# Antibody Fv variants against a MIP18 family-like domain

The target is a MIP18 family-like domain-containing protein from the Terrabacteria group.

Target sequence: MLSVTRFLAPGTETAQLREELRSVIDPELGIDIVSLGLVYGVELNGRVAAVVMTTTTPACPLGEYLTDEVRRVLVESGAVDRVEVVITHAPAWSADMMSAETKQAFGW

Starting Fv, with heavy chain (HC) and light chain (LC) each numbered sequentially: VH: EVQLVQSGAEVKKPGSSVKVSCKASGGIFNNYAISWVRQAPGQGLEWMGGIIPVLGIANYAQKFQGRVTITADESTSTAYMELSSLRSEDTAVYYCARRNIVSDDDSLSWGQGTLVTVSS VL: NFMLTQPHSVSESPGKTVTISCTRSSGSIRYSFMYWYQQRPGSAPTTVIYRNSERPSGVPDRFSGSIDSSSNSASLTISGLKTEDEADYYCQSLDLSTRSYVFGGGTKLTVL

This is the structural model for those sequences.
């Protein structure tokens, strides 16, 4: 289980996986999910990545698209064989997730 | 409701540049993404580009890449669009449009439009 | 990169129902939201449908939007047509590959 306190420092394998997710574009805003602060955490356990993320709105019909794109991008990177994606709205996303202050606080 | 007030109409010569402003009132400026859309006489709507001010990220339609610059100034709640190397085909009404990125209603709210006429 | 194709014009009598189509040329329509804007002559556009099927406050419930994945198209349906519905209507969606908004060519609705 990922938590806010487990968000990683740059330069680790999980930080490199987070950078791969910059190719996943939010279908509502047209900006990558990392820049938007939608990726709350990435954890690597062997050849399995766990990604904790949100969407800009709850109950978005496009959430399945996003989770499929996250899985595809990370598997195609060659670093993992499988990806488990958890969508959470705790905390709910807000524009503050894009602020430099929030990103620095969480190592995003 | 969000209100967007654009700068007034301009008449320009070919080869010059125009800078149109769009001042927003209401709401928190960084909660919005801002787009610029133009409409030539008798024609449809054409997206030119946009900016997300909190991220400092601007994107441009390929057709306008290299001629358009979109900026935002949080301190004055104003967005700008500058189009250079103007041609007669650039005669159009230029709209700013704003999308609330933290609201379920994320449709564009539109400014009143700015007519730019390019003639010699 | 895709296009959104709308009929140039549609017409129908007051009180009747009209449907304006918006067909996406490539890539699945279901992976981005569709928006619909109404524009009267000399005026800025205003929203009538957001996120495929939602109405902003103040838009009458005789306006409805839908998506048909099998035809890769969206539809704006206006029932109980009124003369004030006469306007140009534009569909709009996001092109994820270019991070660009795409507008349909617009449809002139005439209420006869």
């Amino acid at each position: 289980m990922l938590s806010v306190t487990r968000f990683l420092a740059p330069g680790t394998e999980t930080a490199q996986l987070r950078e791969e997710l910059r190719s996943v574009i939010d279908p509502e805003l047209g900006i990558d999910i990392v820049s938007l602060g939608l990726v709350y955490g990435v954890e690597l356990n062997g050849r399995v990545a766990a990604v904790v993320m949100t969407t800009t709105t709850p109950a978005c019909p496009l959430g399945e698209y996003l989770t499929d794109e996250v899985r595809r991008v990370l598997v195609e990177s060659g670093a993992v064989d499988r990806v488990e994606v958890v969508i959470t709205h705790a905390p709910a996303w807000s524009a503050d997730m894009m602020s430099a202050e929030t990103k620095q606080a969480f190592g995003w | 409701e969000v209100q967007l007030v654009q700068s007034g109409a301009e008449v320009k010569k070919p080869g010059s540049s125009v800078k149109v402003s769009c001042k927003a009132s209401g709401g928190i400026f960084n909660n919005y993404a801002i787009s610029w859309v133009r409409q030539a006489p008798g024609q449809g709507l054409e997206w030119m580009g946009g900016i997300i001010p909190v991220l400092g990220i601007a994107n441009y339609a390929q057709k306008f890449q290299g001629r358009v610059t979109i900026t935002a100034d949080e301190s004055t709640s104003t967005a700008y669009m500058e189009l250079s190397s103007l041609r007669s085909e650039d005669t159009a009404v230029y709209y700013c449009a704003r999308r609330n990125i933290v609201s379920d209603d994320d449709s564009l709210s539109w400014g009143q439009g700015t007519l730019v006429t390019v003639s010699s | 990169n895709f296009m959104l194709t709308q009929p140039h014009s549609v017409s129908e009598s007051p009180g009747k129902t009209v449907t304006i189509s918006c067909t996406r040329s490539s890539g699945s329509i279901r992976y981005s939201f569709m928006y619909w804007y109404q524009q009267r002559p000399g005026s800025a556009p205003t929203t009538v449908i957001y996120r495929n099927s939602e109405r902003p406050s103040g838009v009458p419930d005789r306006f409805s939007g839908s998506i048909d994945s099998s035809s890769n198209s969206a539809s704006l349906t206006i029932s109980g047509l009124k003369t004030e519905d006469e306007a140009d209507y534009y569909c709009q969606s996001l092109d994820l590959s270019t991070r660009s908004y795409v507008f349909g060519g617009g449809t002139k609705l005439t209420v006869l």

All structures and outcomes described here are predicted by computation, and none has been measured.

## The heavy-chain loops and their light-chain neighbors

The first mutant is HC V54I/D104N, which our calculations indicate favors complex formation. HC Val54 touches target Met98, while the longer isoleucine also reaches target Ser99. HC residue 104 only grazes target Thr57, as either aspartate or asparagine. Elsewhere, HC Ile52 meets target Leu29, HC Ile57 meets target Ile31, and LC Tyr101 gains a hydrogen bond to the backbone of target Glu28. Either fuller packing or the loss of a negative charge could be responsible. Both edits are carried forward.

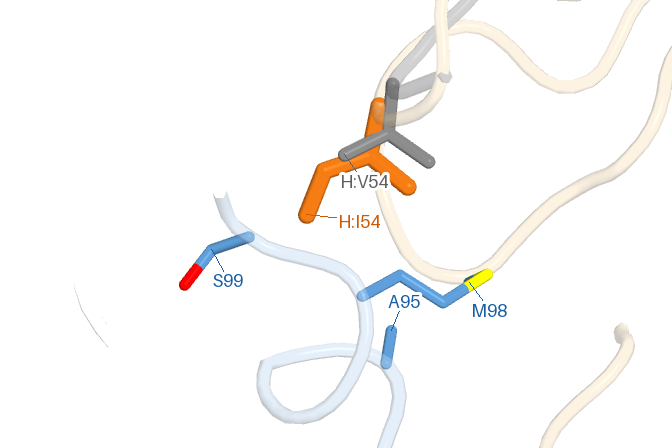
HC V54I, with the old side chain in gray, the new one in orange, and target Ala95, Met98 and Ser99 in blue. Only one of the repeated predictions is pictured each time, with dashes for its possible hydrogen bonds; the discussion ignores those that don't recur across predictions.

Under HC I101T/LC F33K, predicted affinity falls sharply below that of the best design so far. HC Ile101 lies against target Leu29, Trp93 and Met98, and LC Phe33 against target Glu28, Pro61 and Leu62. The mutant cannot be placed reliably on the target. Polar replacements probably suit these largely nonpolar patches poorly, although the two effects cannot be separated. Neither edit is kept.

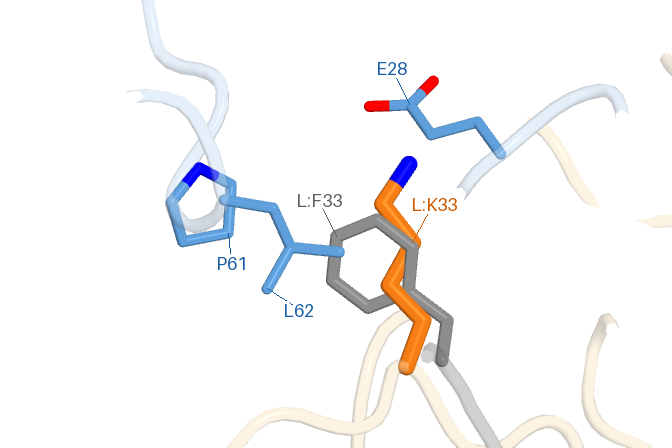
LC F33K, overlaid on the earlier pose beside target Glu28, Pro61 and Leu62.

If HC L55W/LC R51Q is tested, it should come out far behind the best design so far. HC Leu55 contacts target Ser35 and Met98, while LC Arg51 forms a salt bridge with target Glu28 and a hydrogen bond to target Thr57. The new contacts are uncertain. Tryptophan may be too bulky, and glutamine cannot supply the charge. The pair is discarded.

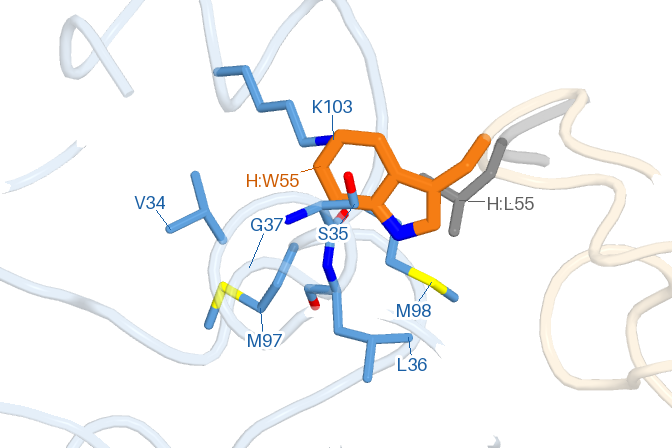
HC L55W, overlaid on the earlier pose near target Ser35, Leu36 and Met98.

Our calculations indicate that HC I54P/LC R51L is roughly neutral toward complex formation. HC Pro54 retains target Met98 but loses Ser99, and LC Leu51 rests against target Glu28 without either of arginine's polar bonds. Nearby contacts shift: LC Phe33, for example, exchanges target Glu28 for Pro27 and Tyr65. This salt bridge thus appears dispensable, which casts suspicion on tryptophan in the preceding mutant without clearing glutamine. The best design so far stands.

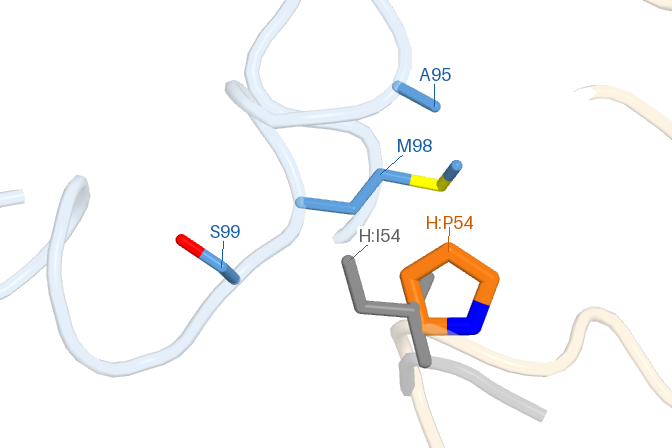
HC I54P beside target Ala95, Met98 and Ser99.

## The light chain near target Pro27 and Pro61

Under LC L96P, predicted affinity moves upward. LC Leu96 contacts target Ile25, Pro27 and Tyr65, whereas proline keeps only Ile25 and Pro27, so the contacts do not explain the gain. Because proline restricts backbone rotation, it may hold CDR-L3 in a suitable shape. The edit is carried forward.

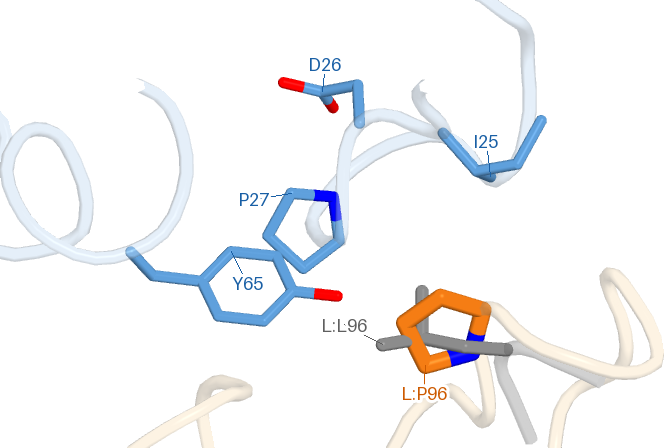
LC L96P beside target Ile25, Asp26, Pro27 and Tyr65.

If LC F33Y is tested, it should fall far behind the best design so far. The phenylalanine ring sits against target Glu28, Pro61 and Leu62, and no dependable binding arrangement emerges with tyrosine. The only addition is a hydroxyl, which may lack either room or a hydrogen-bond partner. Phenylalanine stays.

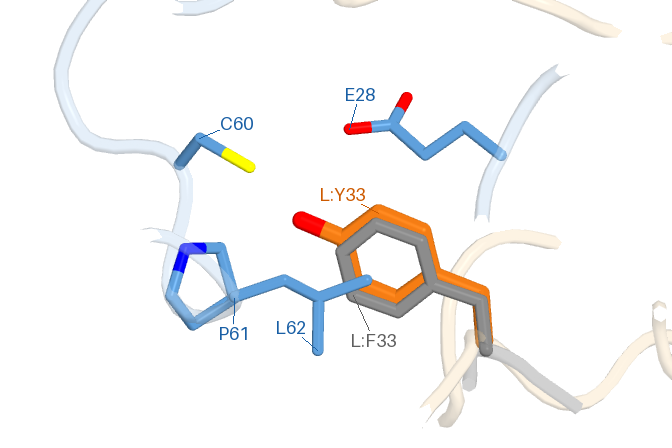
LC F33Y, overlaid on the earlier pose beside target Glu28, Cys60, Pro61 and Leu62.

## The surface around target Leu29 and Met98

Our calculations indicate that HC I52F/R99N strongly disfavors complex formation. HC Ile52 touches target Leu29 and Ile31, and HC Arg99 lies along target Glu28 and forms a salt bridge with it. The mutant's placement is uncertain. Crowding by the aromatic ring, loss of the positive charge, or both could account for the result, and neither edit is retained.

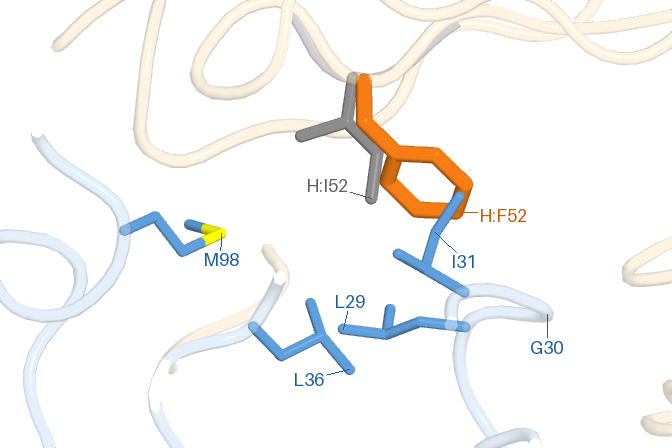
HC I52F, overlaid on the earlier pose near target Leu29, Ile31 and Met98.

Under LC L94R, modelled affinity drops steeply. LC Leu94 fits against target Pro27, Leu29 and Gly30, but the arginine mutant yields no trustworthy complex. A long, charged side chain is probably hard to accommodate against this loop, even with target Glu28 nearby. Leucine remains.

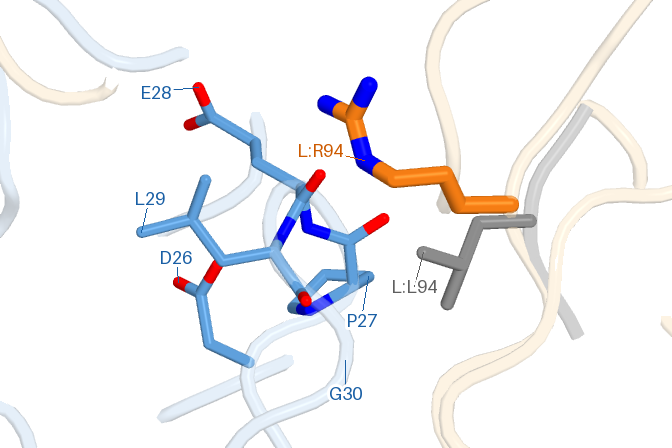
LC L94R, overlaid on the earlier pose beside the target loop from Asp26 to Gly30.

In a test, HC V102M should trail the best design so far by a wide margin. HC Val102 contacts target Trp93 and Ala95, while methionine's contacts cannot be assigned with confidence. Both residues are nonpolar, so the difficulty is probably one of length or shape. The edit is dropped.

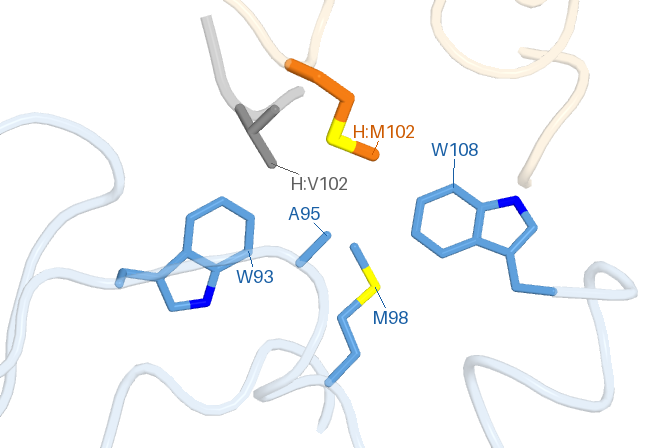
HC V102M near target Trp93, Ala95, Met98 and Trp108.

Our calculations indicate that HC I101A strongly disfavors complex formation. HC Ile101 spans target Leu29 and Met98, and with alanine the binding geometry is unresolved. A methyl group presumably leaves that space unfilled. Too little nonpolar bulk would also be consistent with the earlier mutant carrying threonine here. Isoleucine is retained.

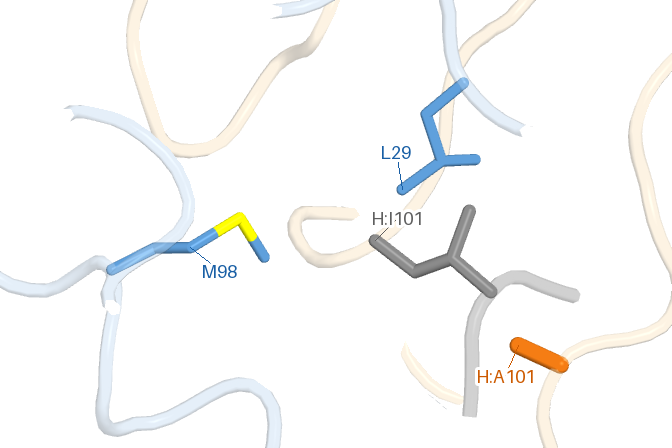
HC I101A, overlaid on the earlier pose beside target Leu29 and Met98.

Under HC L55M/LC L94K, expected affinity moves far downward. The edits replace the leucine touching target Ser35 and Met98 and the one touching target Pro27, Leu29 and Gly30, and no reliable new contacts can be read. Lysine may repeat the problem seen with arginine at LC 94, although methionine could contribute as well. Both are set aside.

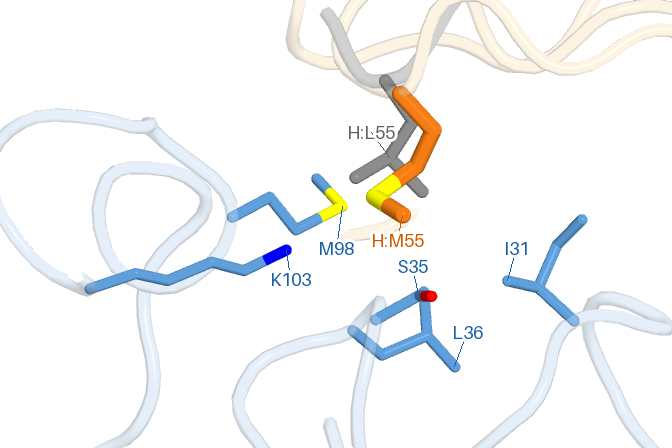
HC L55M, overlaid on the earlier pose near target Ile31, Ser35 and Met98.

## Target Glu28 and the surrounding loops

If HC D106R is tested, it should come out far ahead of the best design so far. HC Asp106 places a negative charge close to target Glu28. Arginine instead lies against that glutamate, forms a salt bridge with it, and donates a hydrogen bond to target Thr56. LC Tyr35 also comes into contact with target Glu28. Turning repulsion into attraction plausibly explains the size of the gain, and the edit is carried forward.

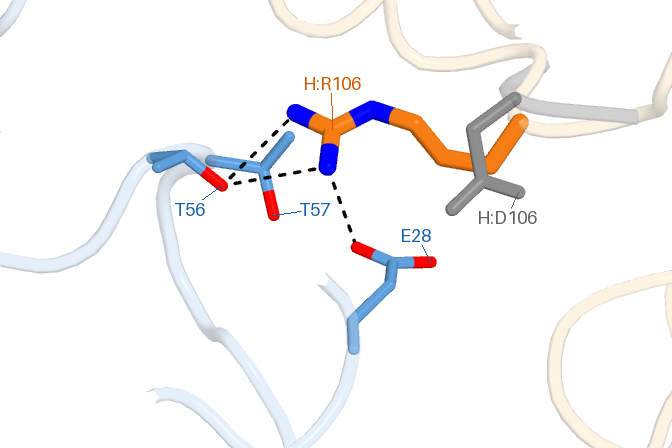
HC D106R beside target Glu28, Thr56 and Thr57.

Our calculations indicate that LC R99Y disfavors complex formation. Both side chains touch target Ile25, so direct contacts offer no explanation. Arginine's charge may complement acidic target residues at longer range. LC Arg99 stays.

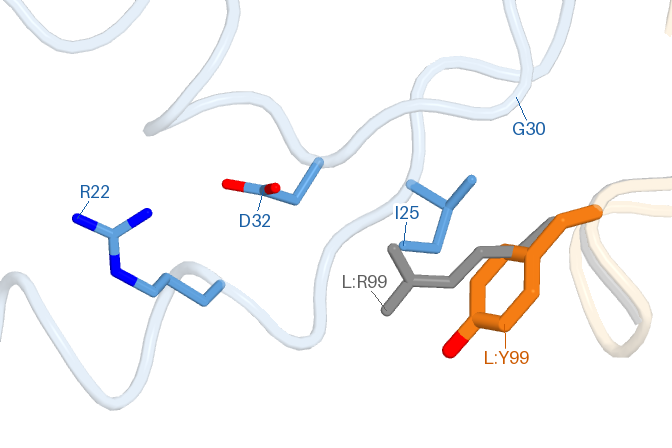
LC R99Y near target Arg22, Ile25, Gly30 and Asp32.

Under HC I54M/LC L94V, predicted affinity hardly moves. HC Met54 keeps target Met98 and exchanges Ser99 for Ala95, while LC Val94 keeps target Pro27 and exchanges Gly30 for Glu28. Both sites seem to accept another nonpolar shape, although opposing effects could cancel. The best design so far is unchanged.

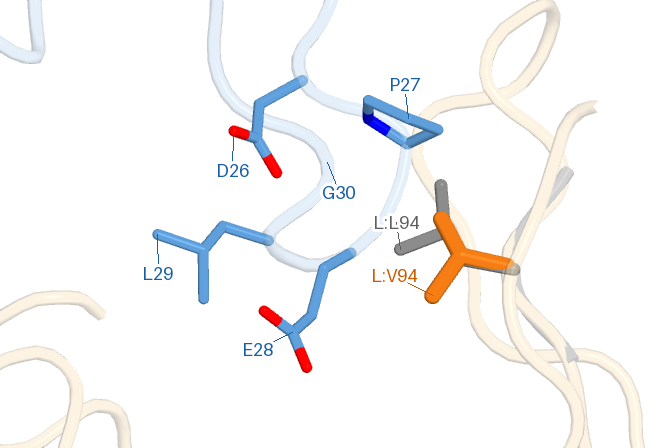
LC L94V beside the target loop from Asp26 to Gly30.

If HC S103D is tested, it should come out about level with the best design so far. Serine and aspartate each only brush target Thr57. A negative charge probably matters less at this peripheral site than at HC 106, beside target Glu28. The edit is not adopted.

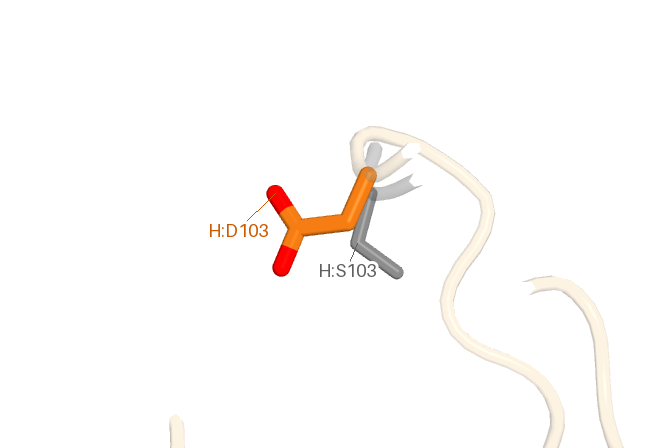
HC S103D, with no target residue close enough to be drawn.

Our calculations indicate that LC L94T is essentially neutral toward complex formation. Threonine keeps leucine's contact with target Pro27, gives up Gly30, and touches Glu28, hydrogen-bonding to its backbone. Meanwhile, HC Ile57 loses target Ile31. The new bond may simply offset the lost packing, and leucine is kept.

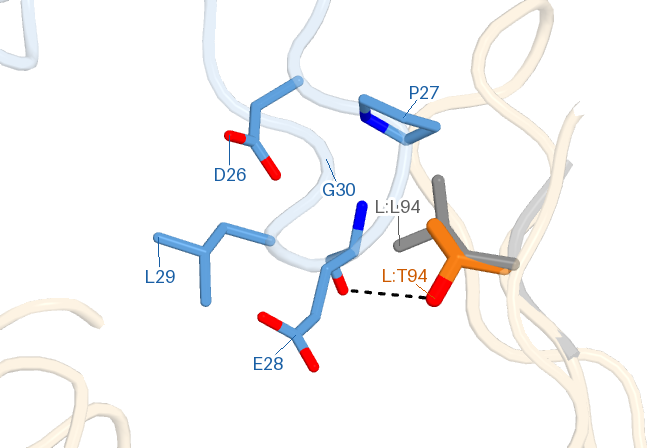
LC L94T beside target Asp26, Pro27, Glu28, Leu29 and Gly30.

## The whole interface

The best design overall combines HC V54I/D104N/D106R with LC L96P. Its interface is modelled with confidence, and it is predicted to bind far better than the starting Fv.

Final sequence: VH: EVQLVQSGAEVKKPGSSVKVSCKASGGIFNNYAISWVRQAPGQGLEWMGGIIPILGIANYAQKFQGRVTITADESTSTAYMELSSLRSEDTAVYYCARRNIVSNDRSLSWGQGTLVTVSS VL: NFMLTQPHSVSESPGKTVTISCTRSSGSIRYSFMYWYQQRPGSAPTTVIYRNSERPSGVPDRFSGSIDSSSNSASLTISGLKTEDEADYYCQSLDPSTRSYVFGGGTKLTVL

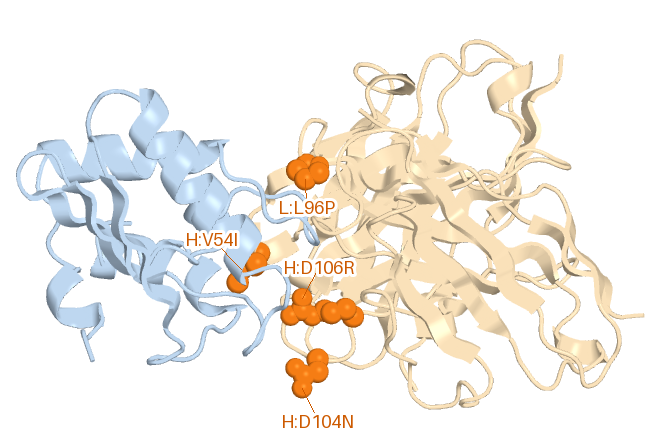
The final complex, with the target in pale blue, the binder in pale orange, and side chains that differ from the start as orange spheres.

The predictions favor a binder that meets target Glu28 with positive charge and hydrogen bonds. HC Arg106 has the clearest support, and LC Tyr35 and Arg51 join it, although leucine can replace the latter in a paired edit. Around this polar center, they favor closely fitted nonpolar side chains: HC Ile101 against target Leu29 and Met98, LC Phe33 against target Pro61 and Leu62, and the aliphatic residues at HC 52, 54, 55 and 57 over target Ile31 and Met98. Near target Ile25, proline is preferred to leucine at LC 96, and arginine to tyrosine at LC 99.

There appears to be latitude at HC 54 and HC 103, and LC 94 accommodates leucine, threonine or, in a paired edit, valine. The predictions argue against an acidic residue at HC 106, a long basic one at LC 94, a shortened side chain at HC 101, methionine in place of the compact HC Val102, and even an added hydroxyl on LC Phe33.